The surface that the nanobody covered on its target, a VapC family toxin of a type II toxin-antitoxin system from a Bacillota bacterium, consisted of helices and neighbouring loops rich in aromatic and acidic side chains. All structures and changes in binding described here were predicted by computer, not measured in a laboratory.

Target sequence: MIFVDTSALVAMADRSDYYHVPAADYLRSLTIAAGGLVITEYVLDYVLDETFTRLRLTIGHSPAAAFGNAIMTSNLYTVVNVDARIFRLAWGWFKKYDDKDFSFTDCTSFVVMKALKLEKAFTFDRHFAQAGFACCPGNDMG

Starting nanobody: QVQLQESGGGLVQPGGSLRLSCAASGTRSRFPVMGWYRQAPGKERELVASIDRRGITDYAESVEGRFTISRDNVKNTLYLQMNSLKPEDTAMYYCRDLNTRSWGQGTQVTVSS

This is the structural model for those sequences.
Amino acid sequence: MIFVDTSALVAMADRSDYYHVPAADYLRSLTIAAGGLVITEYVLDYVLDETFTRLRLTIGHSPAAAFGNAIMTSNLYTVVNVDARIFRLAWGWFKKYDDKDFSFTDCTSFVVMKALKLEKAFTFDRHFAQAGFACCPGNDMG
Amino acid sequence: QVQLQESGGGLVQPGGSLRLSCAASGTRSRFPVMGWYRQAPGKERELVASIDRRGITDYAESVEGRFTISRDNVKNTLYLQMNSLKPEDTAMYYCRDLNTRSWGQGTQVTVSS
Repeated sequence: MIFVDTSALVAMADRSDYYHVPAADYLRSLTIAAGGLVITEYVLDYVLDETFTRLRLTIGHSPAAAFGNAIMTSNLYTVVNVDARIFRLAWGWFKKYDDKDFSFTDCTSFVVMKALKLEKAFTFDRHFAQAGFACCPGNDMG
Repeated sequence: QVQLQESGGGLVQPGGSLRLSCAASGTRSRFPVMGWYRQAPGKERELVASIDRRGITDYAESVEGRFTISRDNVKNTLYLQMNSLKPEDTAMYYCRDLNTRSWGQGTQVTVSS
């Protein structure tokens, strides 16, 4: 299983994103069992809002809606709910690492990764490395 | 970039109530985790209350049962209802977007007899 971050999903959804090609290539290289792509509901909600904003202004709503539907119907994704327990633990991360500028969404992702013992994130966000996780793909394009 | 503007502060007697508002604007304001902080003279800024998009809340022990955080996602506005105010609640109150870590300008609350 691998955690999938907002930056990777946005890069996948938007062909004009700087990271689109490396994101698509990395996803294509993966052999993932059912439910092997882990995201949180915060990640999904953020990605859908961001892709609607980007794509609505350039090419319309249909591609963003198609991307969201593909995630929702795919057997490859596990969507983890951010319940009160995960929220409280994320708050601990947020306060403890104030100097790292982690978003609260990132903190919920880190809590889920620790709980599931995931060491790798599909991400282009340096915050995941700062939190002690391996960022994939391994070639940092940033 | 998120823009935050607080209002509703003022002078109130002990035991009184105030309702603070924070108007948020910006490209990602629809899904922020939001918080109210306060800073009393000579003290560090402290978190008072937080709320996520779904309405799940957390409160500092010093205000639990007296303060209520809420949000209106249509107006993109954050509220803090402050009841049973004490002189110790005197502070500058700030709203904050916890995803961007952005601060508002603050609104003064003074509880004095």

Residues were numbered sequentially along each chain, without an antibody numbering scheme. Every mutation was made in the nanobody, and each mutant was built from and compared with the reference, the best design up to that point.

## Mutant 1: Pro32Ile + Thr100Ser

Computed binding went up with Pro32Ile + Thr100Ser, and this mutant became the reference. Pro32 in CDR1 had made no lasting contact, whereas isoleucine lay against target Tyr42 and Tyr46, whose rings suit a branched hydrocarbon. Neither threonine nor serine at CDR3 position 100 engaged the target consistently. The isoleucine was thus the likelier cause, although neither mutation was tested alone.

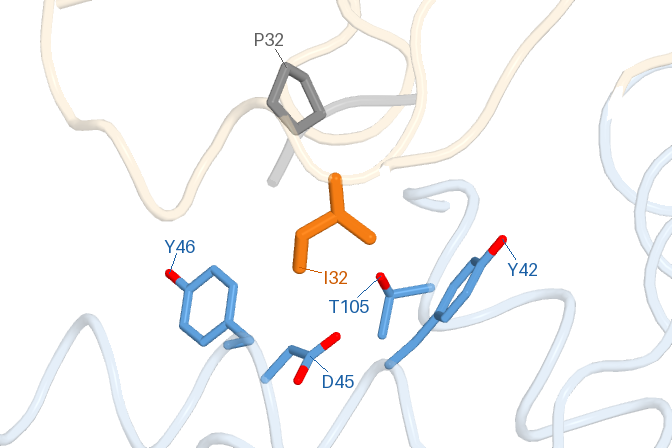
Pro32Ile near target Tyr42, Asp45, Tyr46 and Thr105, with the old side chain in gray, the new one in orange and target residues in blue. The close-ups each come from a single predicted structure, whose polar contacts are dashed; a bond that most other predictions lack is treated as absent in the text.

## Mutant 2: Arg54Glu + Leu98Lys

Arg54Glu + Leu98Lys sent computed binding sharply down. Arg54 in CDR2 had formed a salt bridge with target Glu41 and a hydrogen bond to the Val82 backbone, while Leu98 in CDR3 had nestled among target Trp91, Phe94 and Phe104. The mutant could not be placed reliably. Setting one acid against another or burying a charge among aromatic rings could each have been responsible.

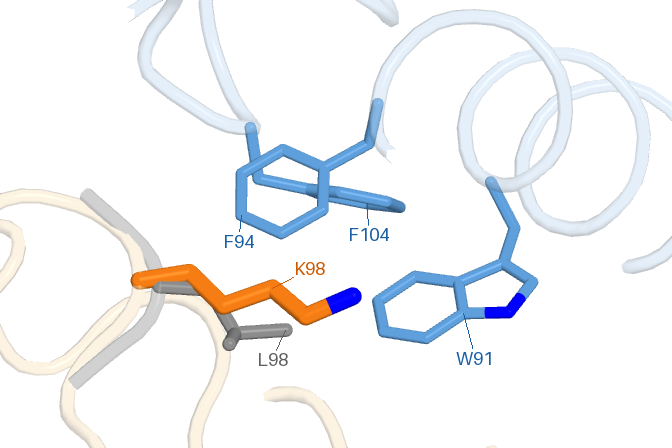
Leu98Lys beside target Trp91, Phe94 and Phe104, with the mutant overlaid on the reference pose.

## Mutant 3: Arg101Gly

With Arg101Gly, computed binding went down. This CDR3 arginine had rested against target Phe94, Asp101 and Phe102, paired with Asp98 and donated a hydrogen bond to the Phe102 backbone. Glycine has no side chain to do any of this and may also have loosened the loop; the mutant's position on the target was uncertain.

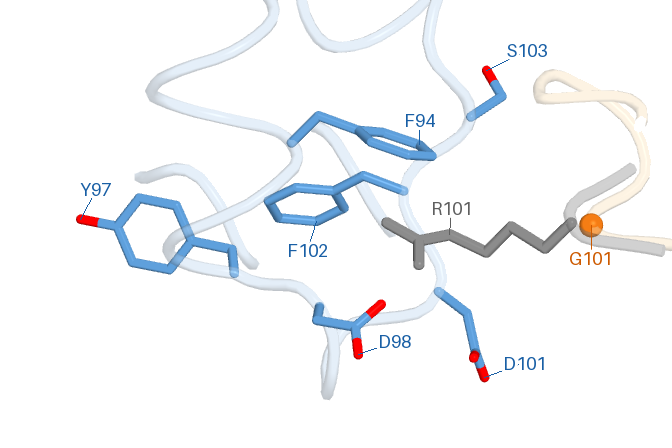
Arg101Gly with target Phe94, Tyr97, Asp98, Asp101, Phe102 and Ser103.

## Mutant 4: Asn99Lys

A large drop in computed binding followed Asn99Lys. Asn99 in CDR3 had sat against target Ser103 and made hydrogen bonds to the backbone of Phe104 and Thr105 and to the Thr105 side chain. No dependable complex emerged with lysine. A short amide can both donate and accept hydrogen bonds, which a long, charged donor probably could not replace.

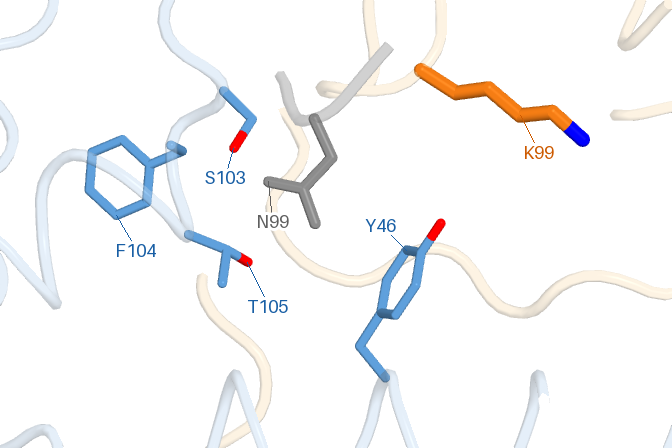
Asn99Lys near target Tyr46, Ser103, Phe104 and Thr105, with the mutant overlaid on the reference pose.

## Mutant 5: Leu98Pro

Computed binding went far down for Leu98Pro, and the mutant's placement was unresolved. Besides filling the space between three target rings, Leu98 had shared a backbone-to-backbone hydrogen bond with target Phe104. Proline is shorter, lacks the amide hydrogen and constrains the chain, so it may have spoiled both the fit and the backbone pairing.

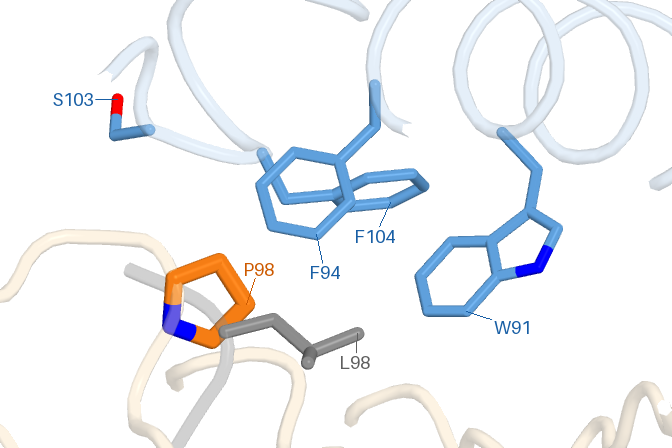
Leu98Pro with target Trp91, Phe94, Ser103 and Phe104.

## Mutant 6: Val33Tyr

Val33Tyr lowered computed binding steeply. The compact CDR1 valine had fitted against target Phe87 and Phe104. Tyrosine gave no trustworthy arrangement of the two proteins, suggesting that this hydrophobic site had too little room for another ring.

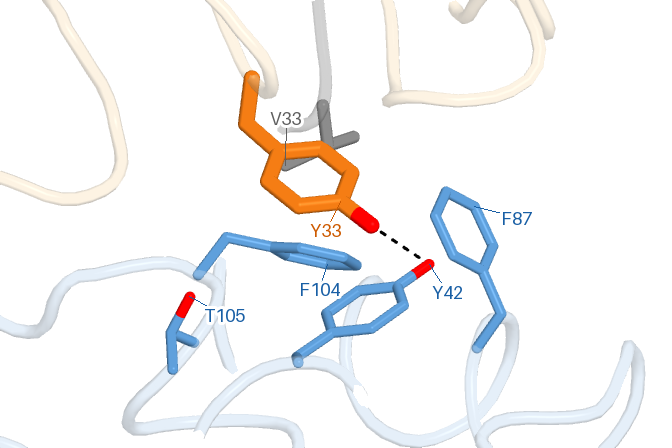
Val33Tyr among target Tyr42, Phe87, Phe104 and Thr105.

## Mutant 7: Asp52Leu

For Asp52Leu, computed binding fell a long way. Asp52 in CDR2 had touched target Tyr42 and formed a hydrogen bond with it. Leucine is similar in shape but cannot accept that bond, which may explain why the model no longer settled on a binding position.

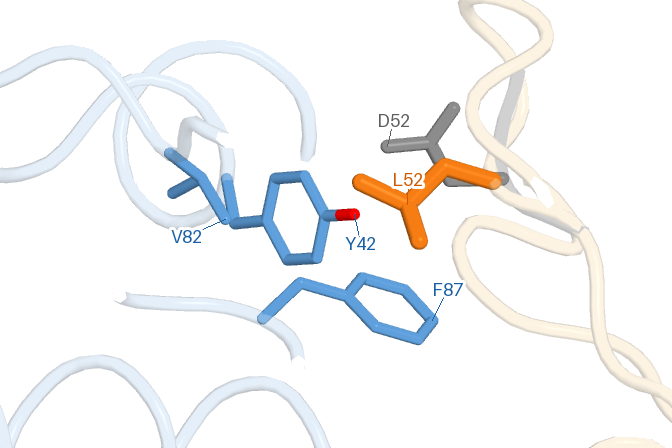
Asp52Leu near target Tyr42, Val82 and Phe87, with the mutant overlaid on the reference pose.

## Mutant 8: Ser29Ile

Ser29Ile brought computed binding down heavily and left the complex ill defined. Ser29 in CDR1 had reached target Asp49 through a backbone hydrogen bond, which isoleucine could in principle also make. The contacts alone therefore did not explain the loss, though a bulky, branched side chain may have reshaped the loop.

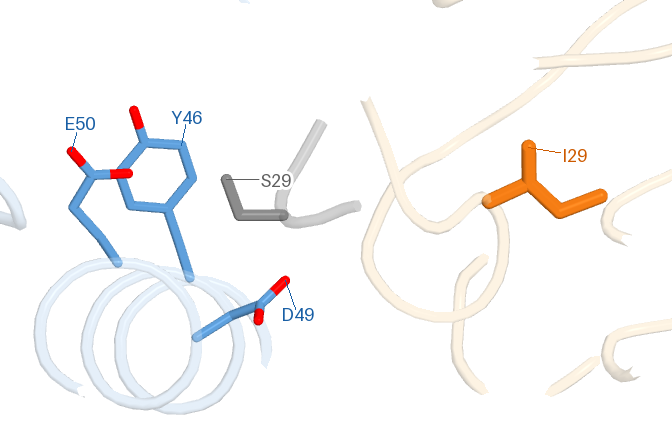
Ser29Ile near target Tyr46, Asp49 and Glu50, with the mutant overlaid on the reference pose.

## Mutant 9: Arg28Met

Arg28Met sent computed binding sharply up and became the reference. Arg28 in CDR1 had formed a salt bridge with target Asp49, whereas methionine made no persistent contact. Elsewhere, nanobody Arg30 gained a hydrogen bond to target Thr53, framework Leu47 met target Phe94, and Asp52 met target Phe87. Nanobody Arg54, Leu98 and Arg101 lost their respective contacts with the target's Val82 backbone, Trp91 and Phe94. The benefit seemed indirect, perhaps from a reseating of the nanobody, and the contacts did not account for its size.

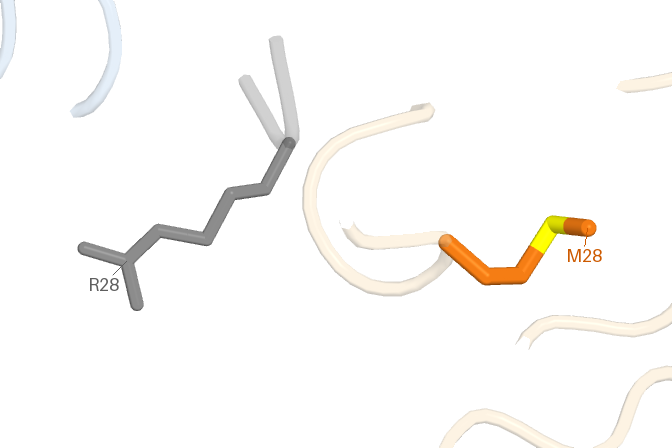
Arg28Met, with the previous nanobody overlaid on the new pose and no target residue near enough to be drawn.

## Mutant 10: Asp58Gly

Computed binding held about level with Asp58Gly, which was not kept. Asp58 in CDR2 had lain against target Phe87, Arg88 and Trp91 and formed a salt bridge with Arg88; glycine only grazed the two rings. The ion pair apparently contributed little, perhaps because it barely repaid the cost of drawing both charges out of water.

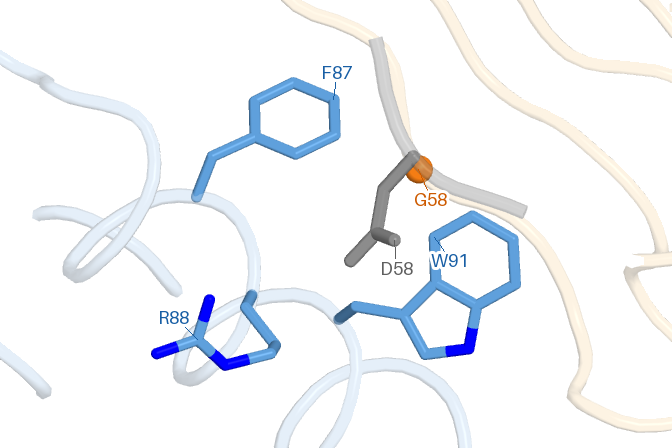
Asp58Gly with target Phe87, Arg88 and Trp91.

## Mutant 11: Ile51Leu + Tyr59Ser

Ile51Leu + Tyr59Ser took computed binding far down, and no reliable complex was found. These CDR2 residues had only brushed the target, Ile51 at Phe87 and Tyr59 at Trp91, which hardly explained so large a loss. Either may instead have supported the shape of CDR2.

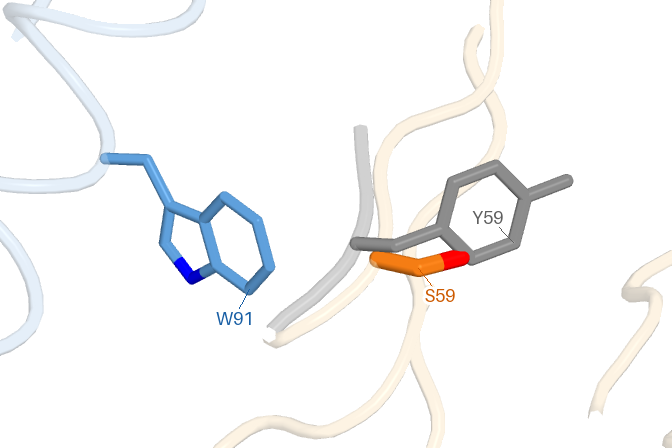
Tyr59Ser beside target Trp91.

## Mutant 12: Asp58Ala

Asp58Ala left computed binding essentially unchanged, and the reference stood. Alanine preserved contact with target Phe87 and Trp91 but gave up the bridge to Arg88. Nanobody Arg54 regained its hydrogen bond to the target's Val82 backbone, while losing close packing with Glu41 and a salt bridge with Asp45. As with glycine, the charge at position 58 appeared dispensable.

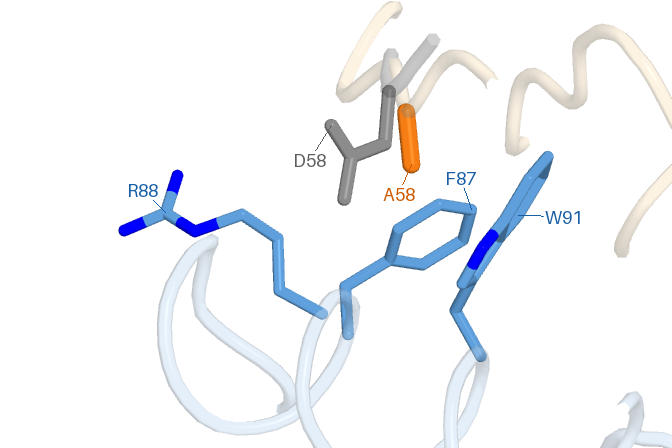
Asp58Ala with target Phe87, Arg88 and Trp91.

## Mutant 13: Arg54Gln + Arg96Val

Computed binding plunged with Arg54Gln + Arg96Val, leaving the nanobody's position in doubt. Arg54 had bridged target Glu41 and Asp45, which neutral glutamine cannot do, while Arg96 in CDR3 had only skimmed target Phe94. Loss of the positive charge at position 54 would fit both this result and mutant 2, but each included a second mutation.

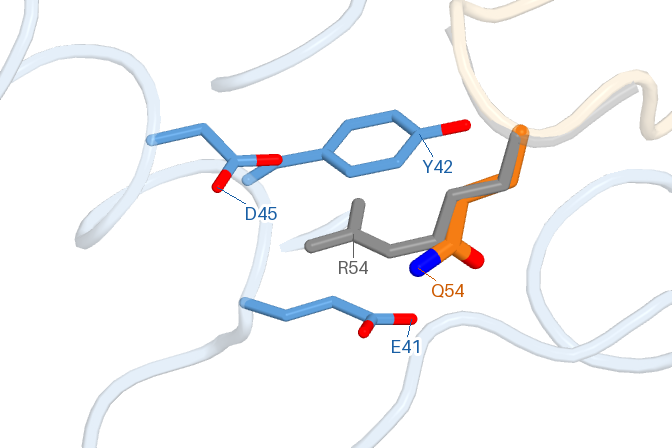
Arg54Gln near target Glu41, Tyr42 and Asp45, with the mutant overlaid on the reference pose.

## Mutant 14: Asp52Tyr

After Asp52Tyr, computed binding was much lower, and no well-supported complex was obtained. Asp52 had hydrogen-bonded to target Tyr42 while fitting against it and Phe87. Tyrosine can form hydrogen bonds, but its hydroxyl lies much farther from the backbone. Together with the leucine result, this suggested a need for a short, polar acceptor.

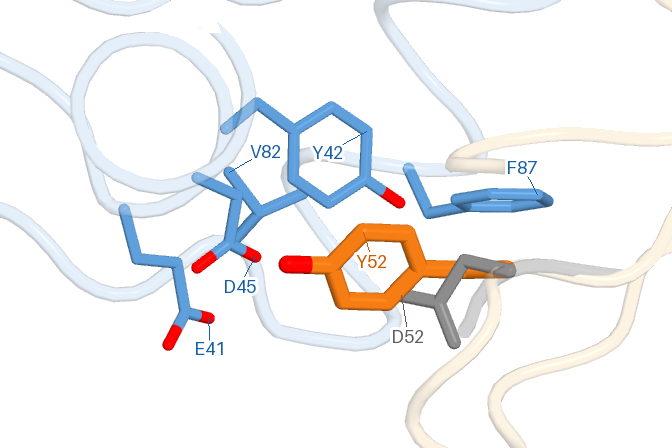
Asp52Tyr near target Glu41, Tyr42, Asp45, Val82 and Phe87, with the mutant overlaid on the reference pose.

## Mutant 15: Ser50Ala

Ser50Ala raised computed binding and was adopted as the reference. Both side chains at this CDR2 position sat against target Phe87 and Trp91. With the partners unchanged, the gain plausibly came from removing a hydroxyl that was costly to bury between hydrophobic rings.

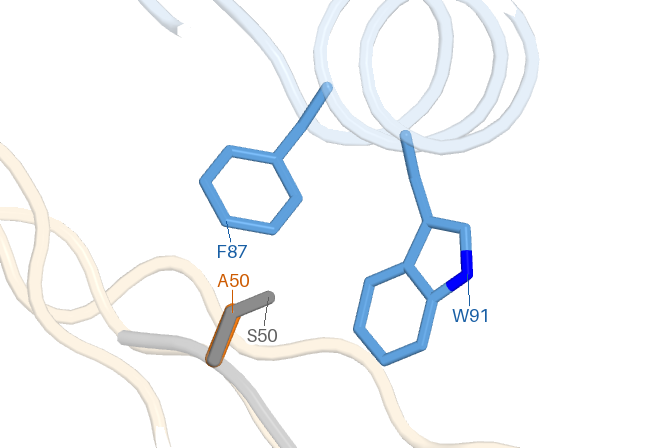
Ser50Ala against target Phe87 and Trp91.

## Mutant 16: Arg30Ser

Arg30Ser made little difference to computed binding and was not retained. In this reference, Arg30 in CDR1 had only a marginal contact with target Asp49, and serine made no steady one. There was apparently little to lose.

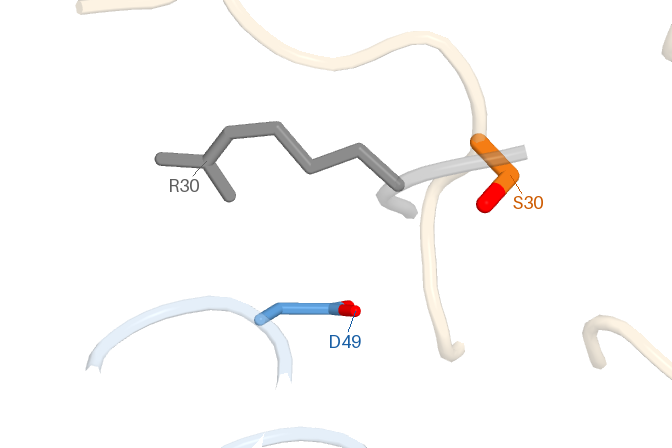
Arg30Ser near target Asp49.

## The resulting design

The best design was mutant 15, carrying Arg28Met + Pro32Ile + Ser50Ala + Thr100Ser. Its computed binding was far above that of the starting nanobody, and its interface was predicted with confidence.

Final nanobody: QVQLQESGGGLVQPGGSLRLSCAASGTMSRFIVMGWYRQAPGKERELVAAIDRRGITDYAESVEGRFTISRDNVKNTLYLQMNSLKPEDTAMYYCRDLNSRSWGQGTQVTVSS

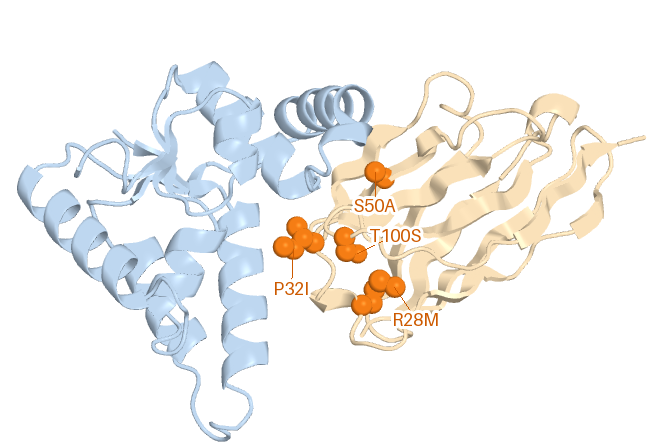
The whole final complex, with the target in pale blue, the nanobody in pale orange and side chains that differ from the start as orange spheres.

The predictions favored small or medium aliphatic side chains against the target's aromatic rings: nanobody Ile32 at Tyr42 and Tyr46, Val33 at Phe87 and Phe104, Ala50 at Phe87 and Trp91, and Leu98 at Phe94 and Phe104. Nanobody Leu47 and Ile56 extended this hydrophobic face but were not varied.

Around it, the predictions favored short hydrogen-bonding residues, with nanobody Asp52 at target Tyr42 and Asn99 at target Phe104 and Thr105. Arginines suited the target's acids: nanobody Arg101 at Asp101 and, with less direct evidence, Arg53 and Arg54 at Glu41, Asp45 and Asp49. Not every salt bridge was useful, since nanobody positions 30 and 58 tolerated losing their charge and position 28 did better with methionine.

The predictions argued against added bulk at nanobody positions 29, 33 and 52, proline at 98, lysine at 99 and glycine at 101. Paired mutations also advised caution about removing the positive charge at 54, placing one at 98, or altering Ile51 and Tyr59 together.